Designing a minibinder against Arp2/3 complex subunit 5

The target was actin-related protein 2/3 complex subunit 5, from jawed vertebrates.

Target sequence: MAKNTLSSRFRKVDIDEYDENKFVDDQEEAAEQQGPDEGEVDSMLRQGDMLRAFHAALRNSPVNTKNQAVKERTQGVVLKVLTSFKSSEIEQAVRTLDRNGIDLLMKYIYKGFEKPTENSSAILLLWHEKVLAYGGLGSIVRVLTARKTV

Starting binder sequence: DIADIIKKVKKILKDHKDDDDDIDKLLKLVKEVLKFIAEEVENEQVPRYLKFQIMTIDDLAKEFKKDKGFDEILLKFIIPFLKPILEILQ

The two are predicted to dock like this:
Amino acid sequence: MAKNTLSSRFRKVDIDEYDENKFVDDQEEAAEQQGPDEGEVDSMLRQGDMLRAFHAALRNSPVNTKNQAVKERTQGVVLKVLTSFKSSEIEQAVRTLDRNGIDLLMKYIYKGFEKPTENSSAILLLWHEKVLAYGGLGSIVRVLTARKTV
Amino acid sequence: DIADIIKKVKKILKDHKDDDDDIDKLLKLVKEVLKFIAEEVENEQVPRYLKFQIMTIDDLAKEFKKDKGFDEILLKFIIPFLKPILEILQ
Repeated sequence: MAKNTLSSRFRKVDIDEYDENKFVDDQEEAAEQQGPDEGEVDSMLRQGDMLRAFHAALRNSPVNTKNQAVKERTQGVVLKVLTSFKSSEIEQAVRTLDRNGIDLLMKYIYKGFEKPTENSSAILLLWHEKVLAYGGLGSIVRVLTARKTV
Repeated sequence: DIADIIKKVKKILKDHKDDDDDIDKLLKLVKEVLKFIAEEVENEQVPRYLKFQIMTIDDLAKEFKKDKGFDEILLKFIIPFLKPILEILQ
């Protein structure tokens, strides 16, 4: 009986991800959260600094806001970065992320699946494969049961 | 037609949600459909991706097949990536 049932495993992931007390401590800063700085990300891409652009695009993600305009602008910034990577560079970038970064990236990938754009489908499928390979089954399960969205 | 195949995958998953007693049959059928797609396409990326996802389905089943709600998780895993696959193949 030590092996968790599917329902128990999903409930546990939900609880750990959505610690309400932690979010209350962040409320004052979250009210001003506008997502990543697009100009900064664009500058890093122009310089060819792909890893810095990647991390910058994932910083300040608007998961604590209900502002859909900020969320959609952020999705656009993240997609621009993901589609700028060469296929050979993706695995290295994924390996630089911690658990929270992996889960965040997978959320953006799944959002991109819902609204594919020209030229994004193939690279997103590759990102999905590499994130899953590195993050394991937990990276799927946590995203599919997550309450907070990007 | 790949779009028709994707509709079949969705129908298979929906119909087996109504009959949970035969999850092994569902798993076999879904994997065979994904393998068929991988064999029919001329794109070189899609077969590699689908083979990896078939292995992932096996891993999910190994860990969770007997748990309540596994068919729902399987559905939520498979359906999202079929749309970008259709976009590539059109």

Every structure and outcome described here was computed, and none rests on a binding measurement.

The first variant, I73W, put tryptophan in the binder's fourth helix, where isoleucine had rested against the target's F10. It was predicted to bind far worse than the starting design. The calculation could not place the binder reliably, leaving no new contacts to interpret, but the large indole ring may have been too bulky for this site.

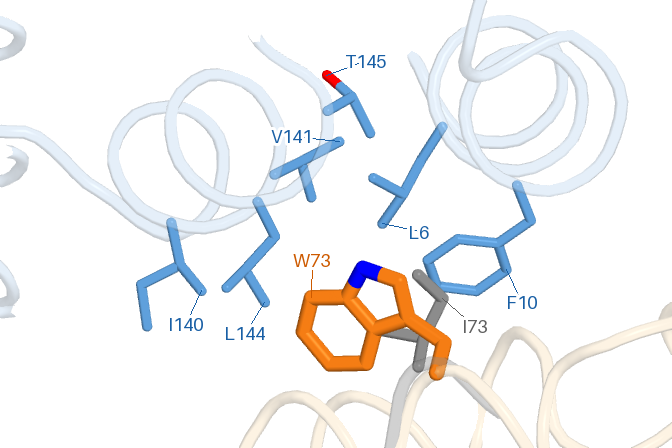
I73W near target L6, F10, I140, V141, L144 and T145, with the old side chain gray, the new one orange and target residues blue. Here and below, any dashes link polar atoms that lie close in one sampled model; the text follows the consensus of the predictions, so the two can differ.

I73V/I88F shortened the same isoleucine and enlarged another, farther along helix 4, that touched target S121 and A122. The calculation strongly disfavored the pair and gave no dependable arrangement of the complex. Lost packing at position 73 and crowding at 88 were both plausible, and their effects could not be separated.

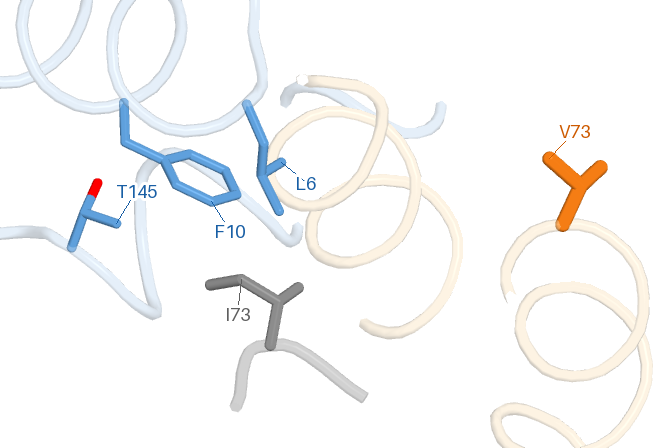
I73V overlaid on the earlier design's pose, with target L6, F10 and T145.

I73Y replaced the isoleucine beside target F10 with tyrosine. This was predicted to destabilize the complex greatly, so the starting design remained the running best. The binder's placement was uncertain. Together with the tryptophan result, this suggested that position 73 suited a compact aliphatic side chain better than a rigid aromatic ring.

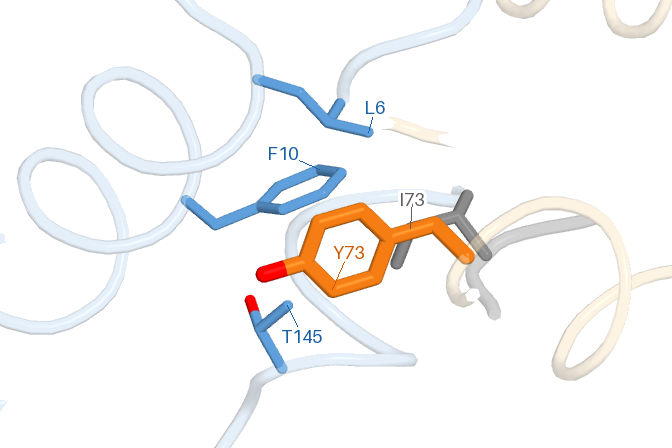
I73Y overlaid on the earlier design's pose, with target L6, F10 and T145.

L60N/G69S changed a helix 3 leucine that lay against target L137, along with a loop glycine that had no lasting target contact. Predicted binding was much worse, and no reliable pose emerged. A polar amide is a poor partner for leucine, but losing glycine's flexibility could also have strained the binder's loop.

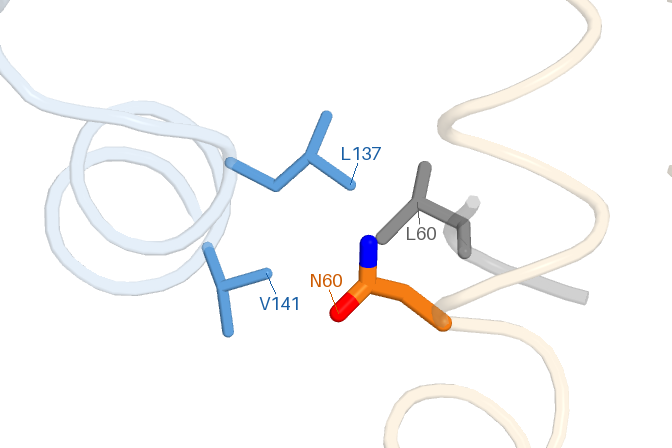
L60N with target L137 and V141.

P80L exchanged a proline within helix 4, in contact with target Y110 and F113, for leucine. The substitution was predicted to stabilize the complex, and this variant became the running best. L80 touched target Y110 and E114. Elsewhere, binder Q45 met target A122 and hydrogen-bonded to its backbone, and binder L60 reached target I140. Binder R48 no longer sat near the like charge of target K130, while binder Y49 lost contact with target E129. Proline lacks the backbone NH that a helix uses for hydrogen bonding, so leucine may have made the helix more regular while keeping a nonpolar surface toward the target.

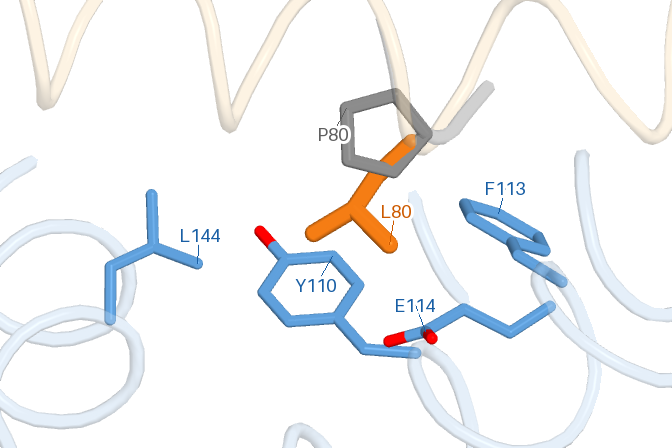
P80L with target Y110, F113, E114 and L144.

With P80L carried forward, Y49F removed the hydroxyl from a helix 3 tyrosine that touched target L125 and hydrogen-bonded to H128. Predicted binding was about the same, and the substitution was not kept. F49 lay against target A122, L125 and L126, and binder K83 reached target E114, while the recently gained contacts of binder Q45 and L60 disappeared. Nonpolar packing may have made up for the missing hydrogen bonds.

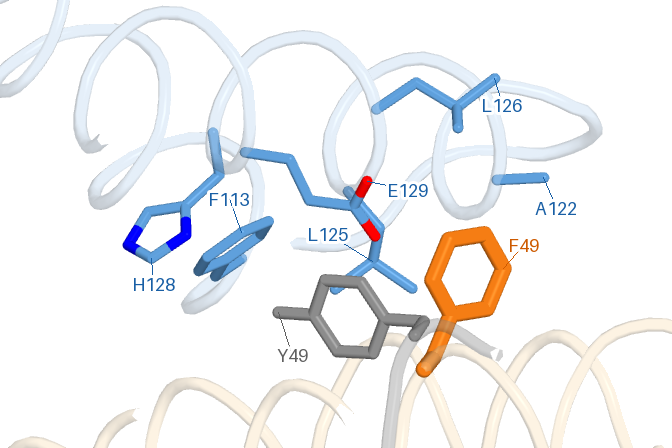
Y49F with target F113, A122, L125, L126, H128 and E129.

F77L put leucine in place of a helix 4 phenylalanine nestled against target H128, L132 and I140. The calculation neither favored nor disfavored it, and the running best stood. L77 contacted target Y110, I140 and L144. Binder K76 and K83 gained hydrogen bonds to the target backbone, while binder Q45 and Y49 lost their hydrogen bonds. The gains and losses apparently balanced.

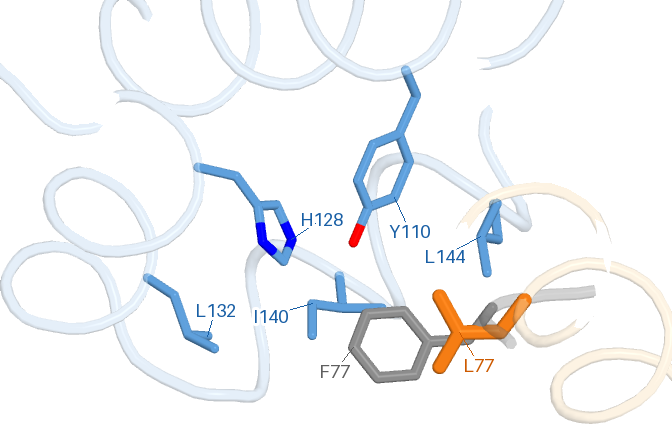
F77L with target Y110, H128, L132, I140 and L144.

R48S/L60K altered two helix 3 residues: an arginine that formed a salt bridge with target E129, and the leucine against target L137 and I140. The variant was predicted to bind far worse, and its position on the target was unresolved. Serine cannot form that salt bridge, and lysine would bring a charge to a greasy patch, so either could have been responsible.

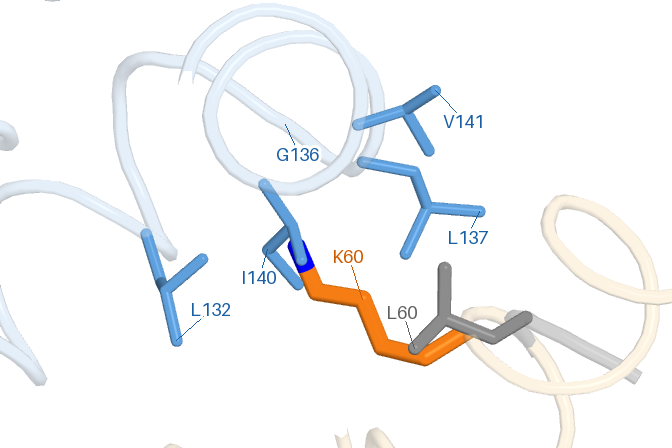
L60K overlaid on the earlier design's pose, with target L132, G136, L137, I140 and V141.

Q45D/L80M replaced the helix 3 glutamine bonded to the backbone of target A122 and the leucine touching target Y110 and E114. The pair was heavily disfavored by the calculation. M80 kept the leucine's partners, but D45 made no steady contact, and binder L60 lost target I140. The same contacts had vanished with Y49F at no clear cost, so they did not explain the drop. The new negative charge or methionine's greater flexibility may have mattered.

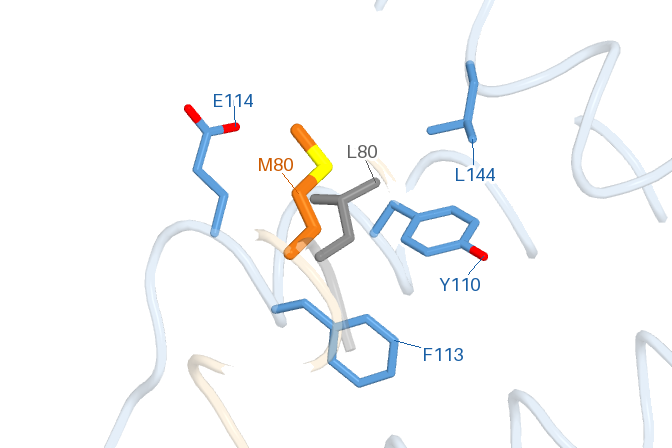
L80M with target Y110, F113, E114 and L144.

F64M swapped a helix 3 phenylalanine, which touched target V141 in the running best, for methionine. The predicted stability of the complex was essentially unchanged, and phenylalanine stayed. M64 only grazed target V141, suggesting that close packing here contributed little.

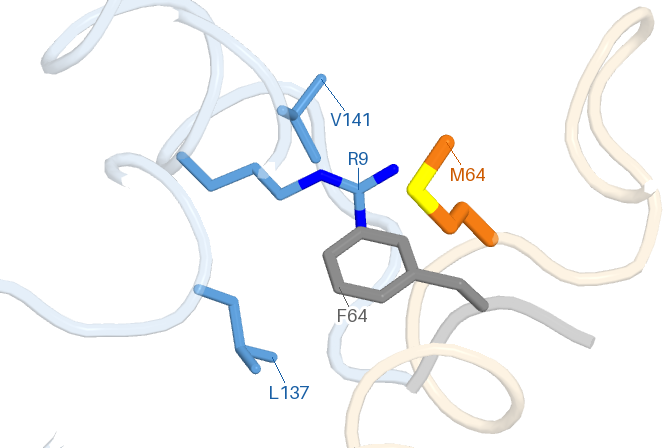
F64M with target R9, L137 and V141.

I88L moved the branch point of a side chain near the end of helix 4 that met target S121, A122 and L125. The calculation showed no real preference, so isoleucine was retained. L88 kept target S121 and A122 but lost L125. A nonpolar side chain of similar size seemed sufficient.

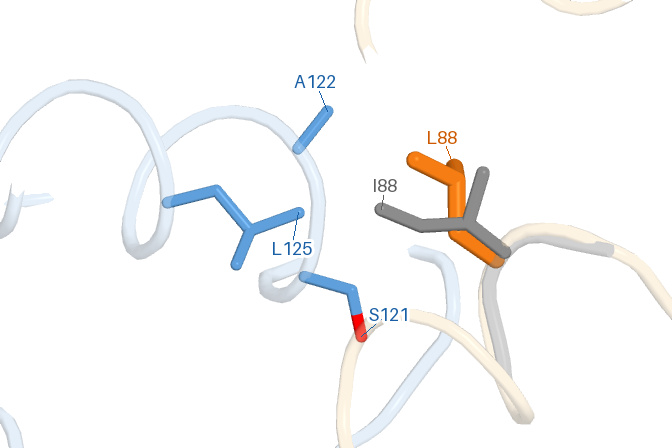
I88L with target S121, A122 and L125.

One helical turn earlier, I85A trimmed another isoleucine that leaned on target L125. This was predicted to destabilize the complex severely, and no trustworthy pose remained. Alanine's lone methyl group may have left a gap, either at the interface or in the packing that held helix 4 in place.

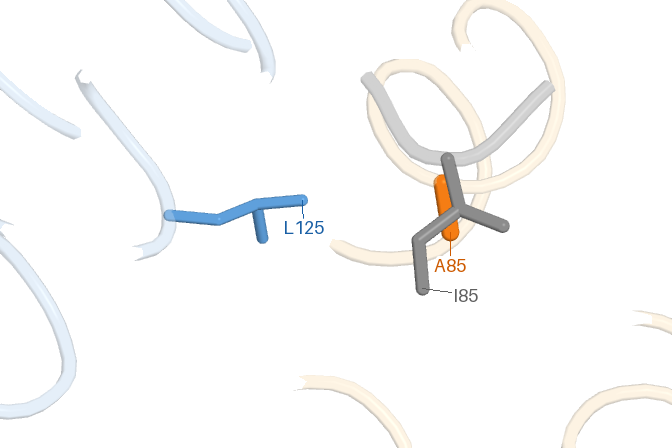
I85A with target L125.

R48N changed only the arginine paired with target E129. The variant was predicted to bind much worse and could not be placed with confidence. Asparagine is short and neutral, so the likely cause was the loss of a long, positive side chain able to reach the glutamate. That reading also fitted the earlier variant containing R48S.

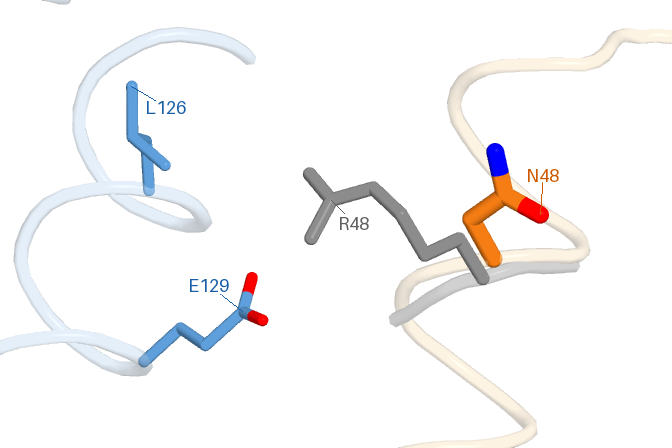
R48N overlaid on the earlier design's pose, with target L126 and E129.

F77N introduced a small polar residue where phenylalanine contacted target H128, L132 and I140. Predicted binding stayed roughly level, and the running best was unchanged. N77 hydrogen-bonded to target Y110 and touched I140 and L144. Binder L80 gained target F113 and binder K83 gained target E114, while binder L60 lost target I140. As with leucine at position 77, new contacts may have compensated for the missing ring.

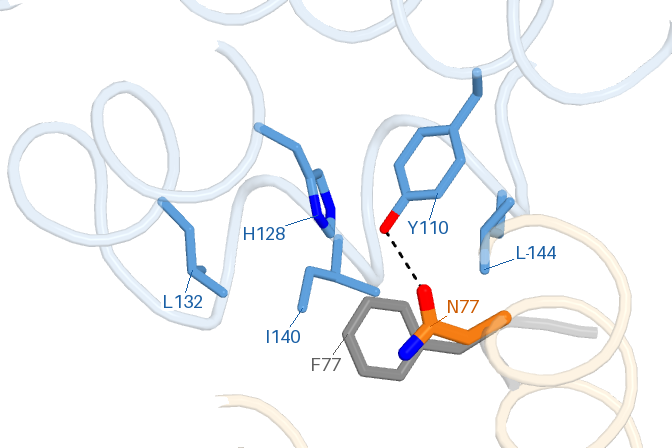
F77N with target Y110, H128, L132, I140 and L144.

R48K/D59W replaced the arginine bridging to target E129 and a helix 3 aspartate lying against target L137. The calculation strongly disfavored this variant and left its binding geometry uncertain. Lysine preserved the charge but may have lacked arginine's reach, or tryptophan may have crowded the interface. The pair could not show whether lysine alone would be tolerated.

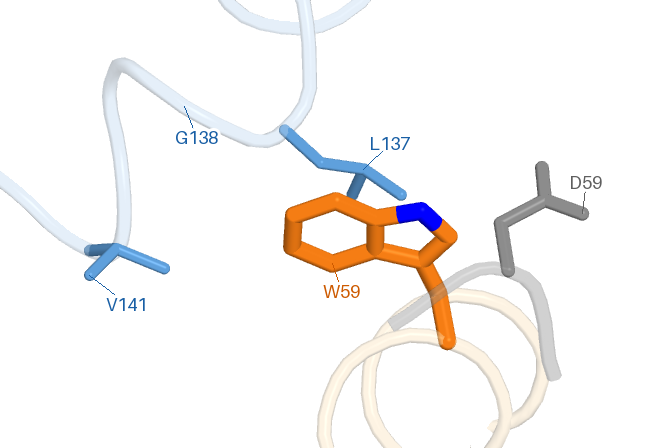
D59W with target L137, G138 and V141.

K28E/F52K reversed a charge in helix 2, at a position with no steady target contact, and replaced a helix 3 phenylalanine that covered target E129 and L132. Binding was predicted to be far worse. K52 formed a salt bridge with target E129 but did not touch L132. Among other shifts, binder Q45 lost target A122 and binder L60 lost target I140. An exposed ion pair may have been a poor trade for aromatic packing, although K28E could have contributed too.

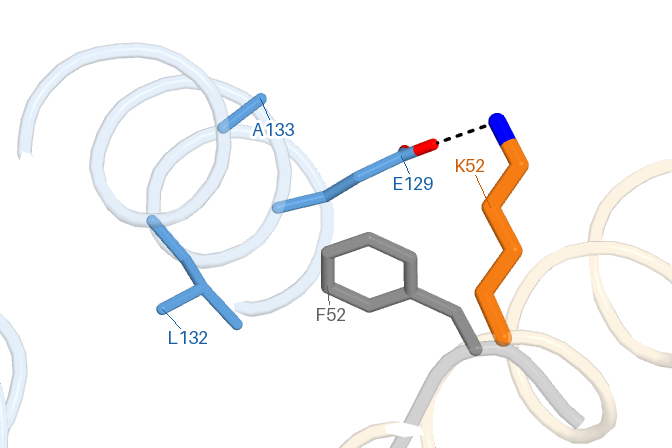
F52K with target E129, L132 and A133.

D19N/P47K changed a loop aspartate and a helix 3 proline, neither in sustained contact with the target. The pair was predicted to bind better and joined P80L in the running best. The new residues made no steady target contacts either, but binder Y49 regained target E129, binder L80 reached target F113, and binder K83 formed a salt bridge with target E114. The benefit was presumably indirect. Removing the proline may have steadied the helix next to binder R48 and Y49, and both substitutions made the binder's net charge more positive, so neither could be credited alone.

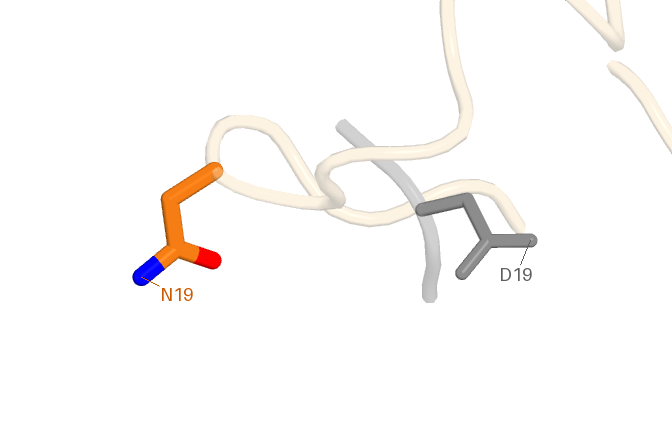
D19N, with the earlier binder overlaid on the new pose and no target residue near enough to draw.

L74Y put tyrosine in place of a helix 4 leucine that had no consistent contact with the target. It was predicted to destabilize the complex sharply, and the binder had no well-defined placement. Interface contacts offered no explanation, though the larger, more polar ring may have disturbed the binder's own packing.

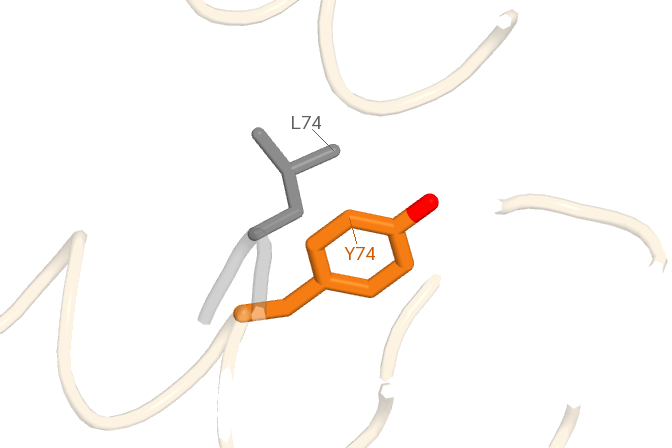
L74Y, with no target residue near enough to draw.

The best design overall was D19N/P47K/P80L. It was predicted to bind better than the starting design, and its interface was modelled with confidence.

Final binder sequence: DIADIIKKVKKILKDHKDNDDDIDKLLKLVKEVLKFIAEEVENEQVKRYLKFQIMTIDDLAKEFKKDKGFDEILLKFIILFLKPILEILQ

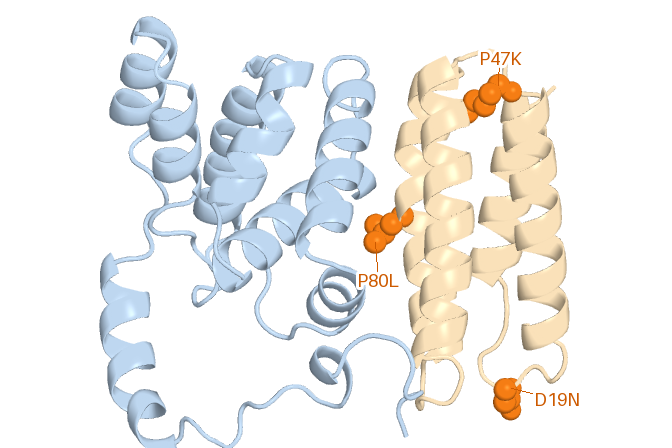
The whole final complex, with the target pale blue, the binder pale orange and the side chains of D19N/P47K/P80L as orange spheres.

For this target, the predictions favored a binder that laid helices 3 and 4 across a largely nonpolar surface, with positive side chains meeting the target's glutamates. On helix 3, the clearest preference was for arginine at position 48, opposite target E129. An aromatic residue at 52 against target L132, leucine at 60 against target L137 and I140, and glutamine at 45 also looked worth keeping, though that evidence came only from paired substitutions.

On helix 4, the predictions favored aliphatic side chains: isoleucine at 73, which finished against target L144 and T145, leucine at 80 against target Y110, F113 and E114, and isoleucine at 85, seen beside target L125. Binder K83 paired with target E114 in the final model but was never varied. Other binder positions were more forgiving, with phenylalanine at 49, methionine at 64, leucine or asparagine at 77 and leucine at 88 making little predicted difference.

The calculations argued against large aromatic rings at binder positions 73 and 74, alanine at 85 and a short neutral residue at 48, and more tentatively against polar or charged residues at 52 and 60. Both favored variants removed a proline from a helix that faced the target, suggesting that prolines at binder positions 47 and 80 were best avoided, with the firmer evidence at 80.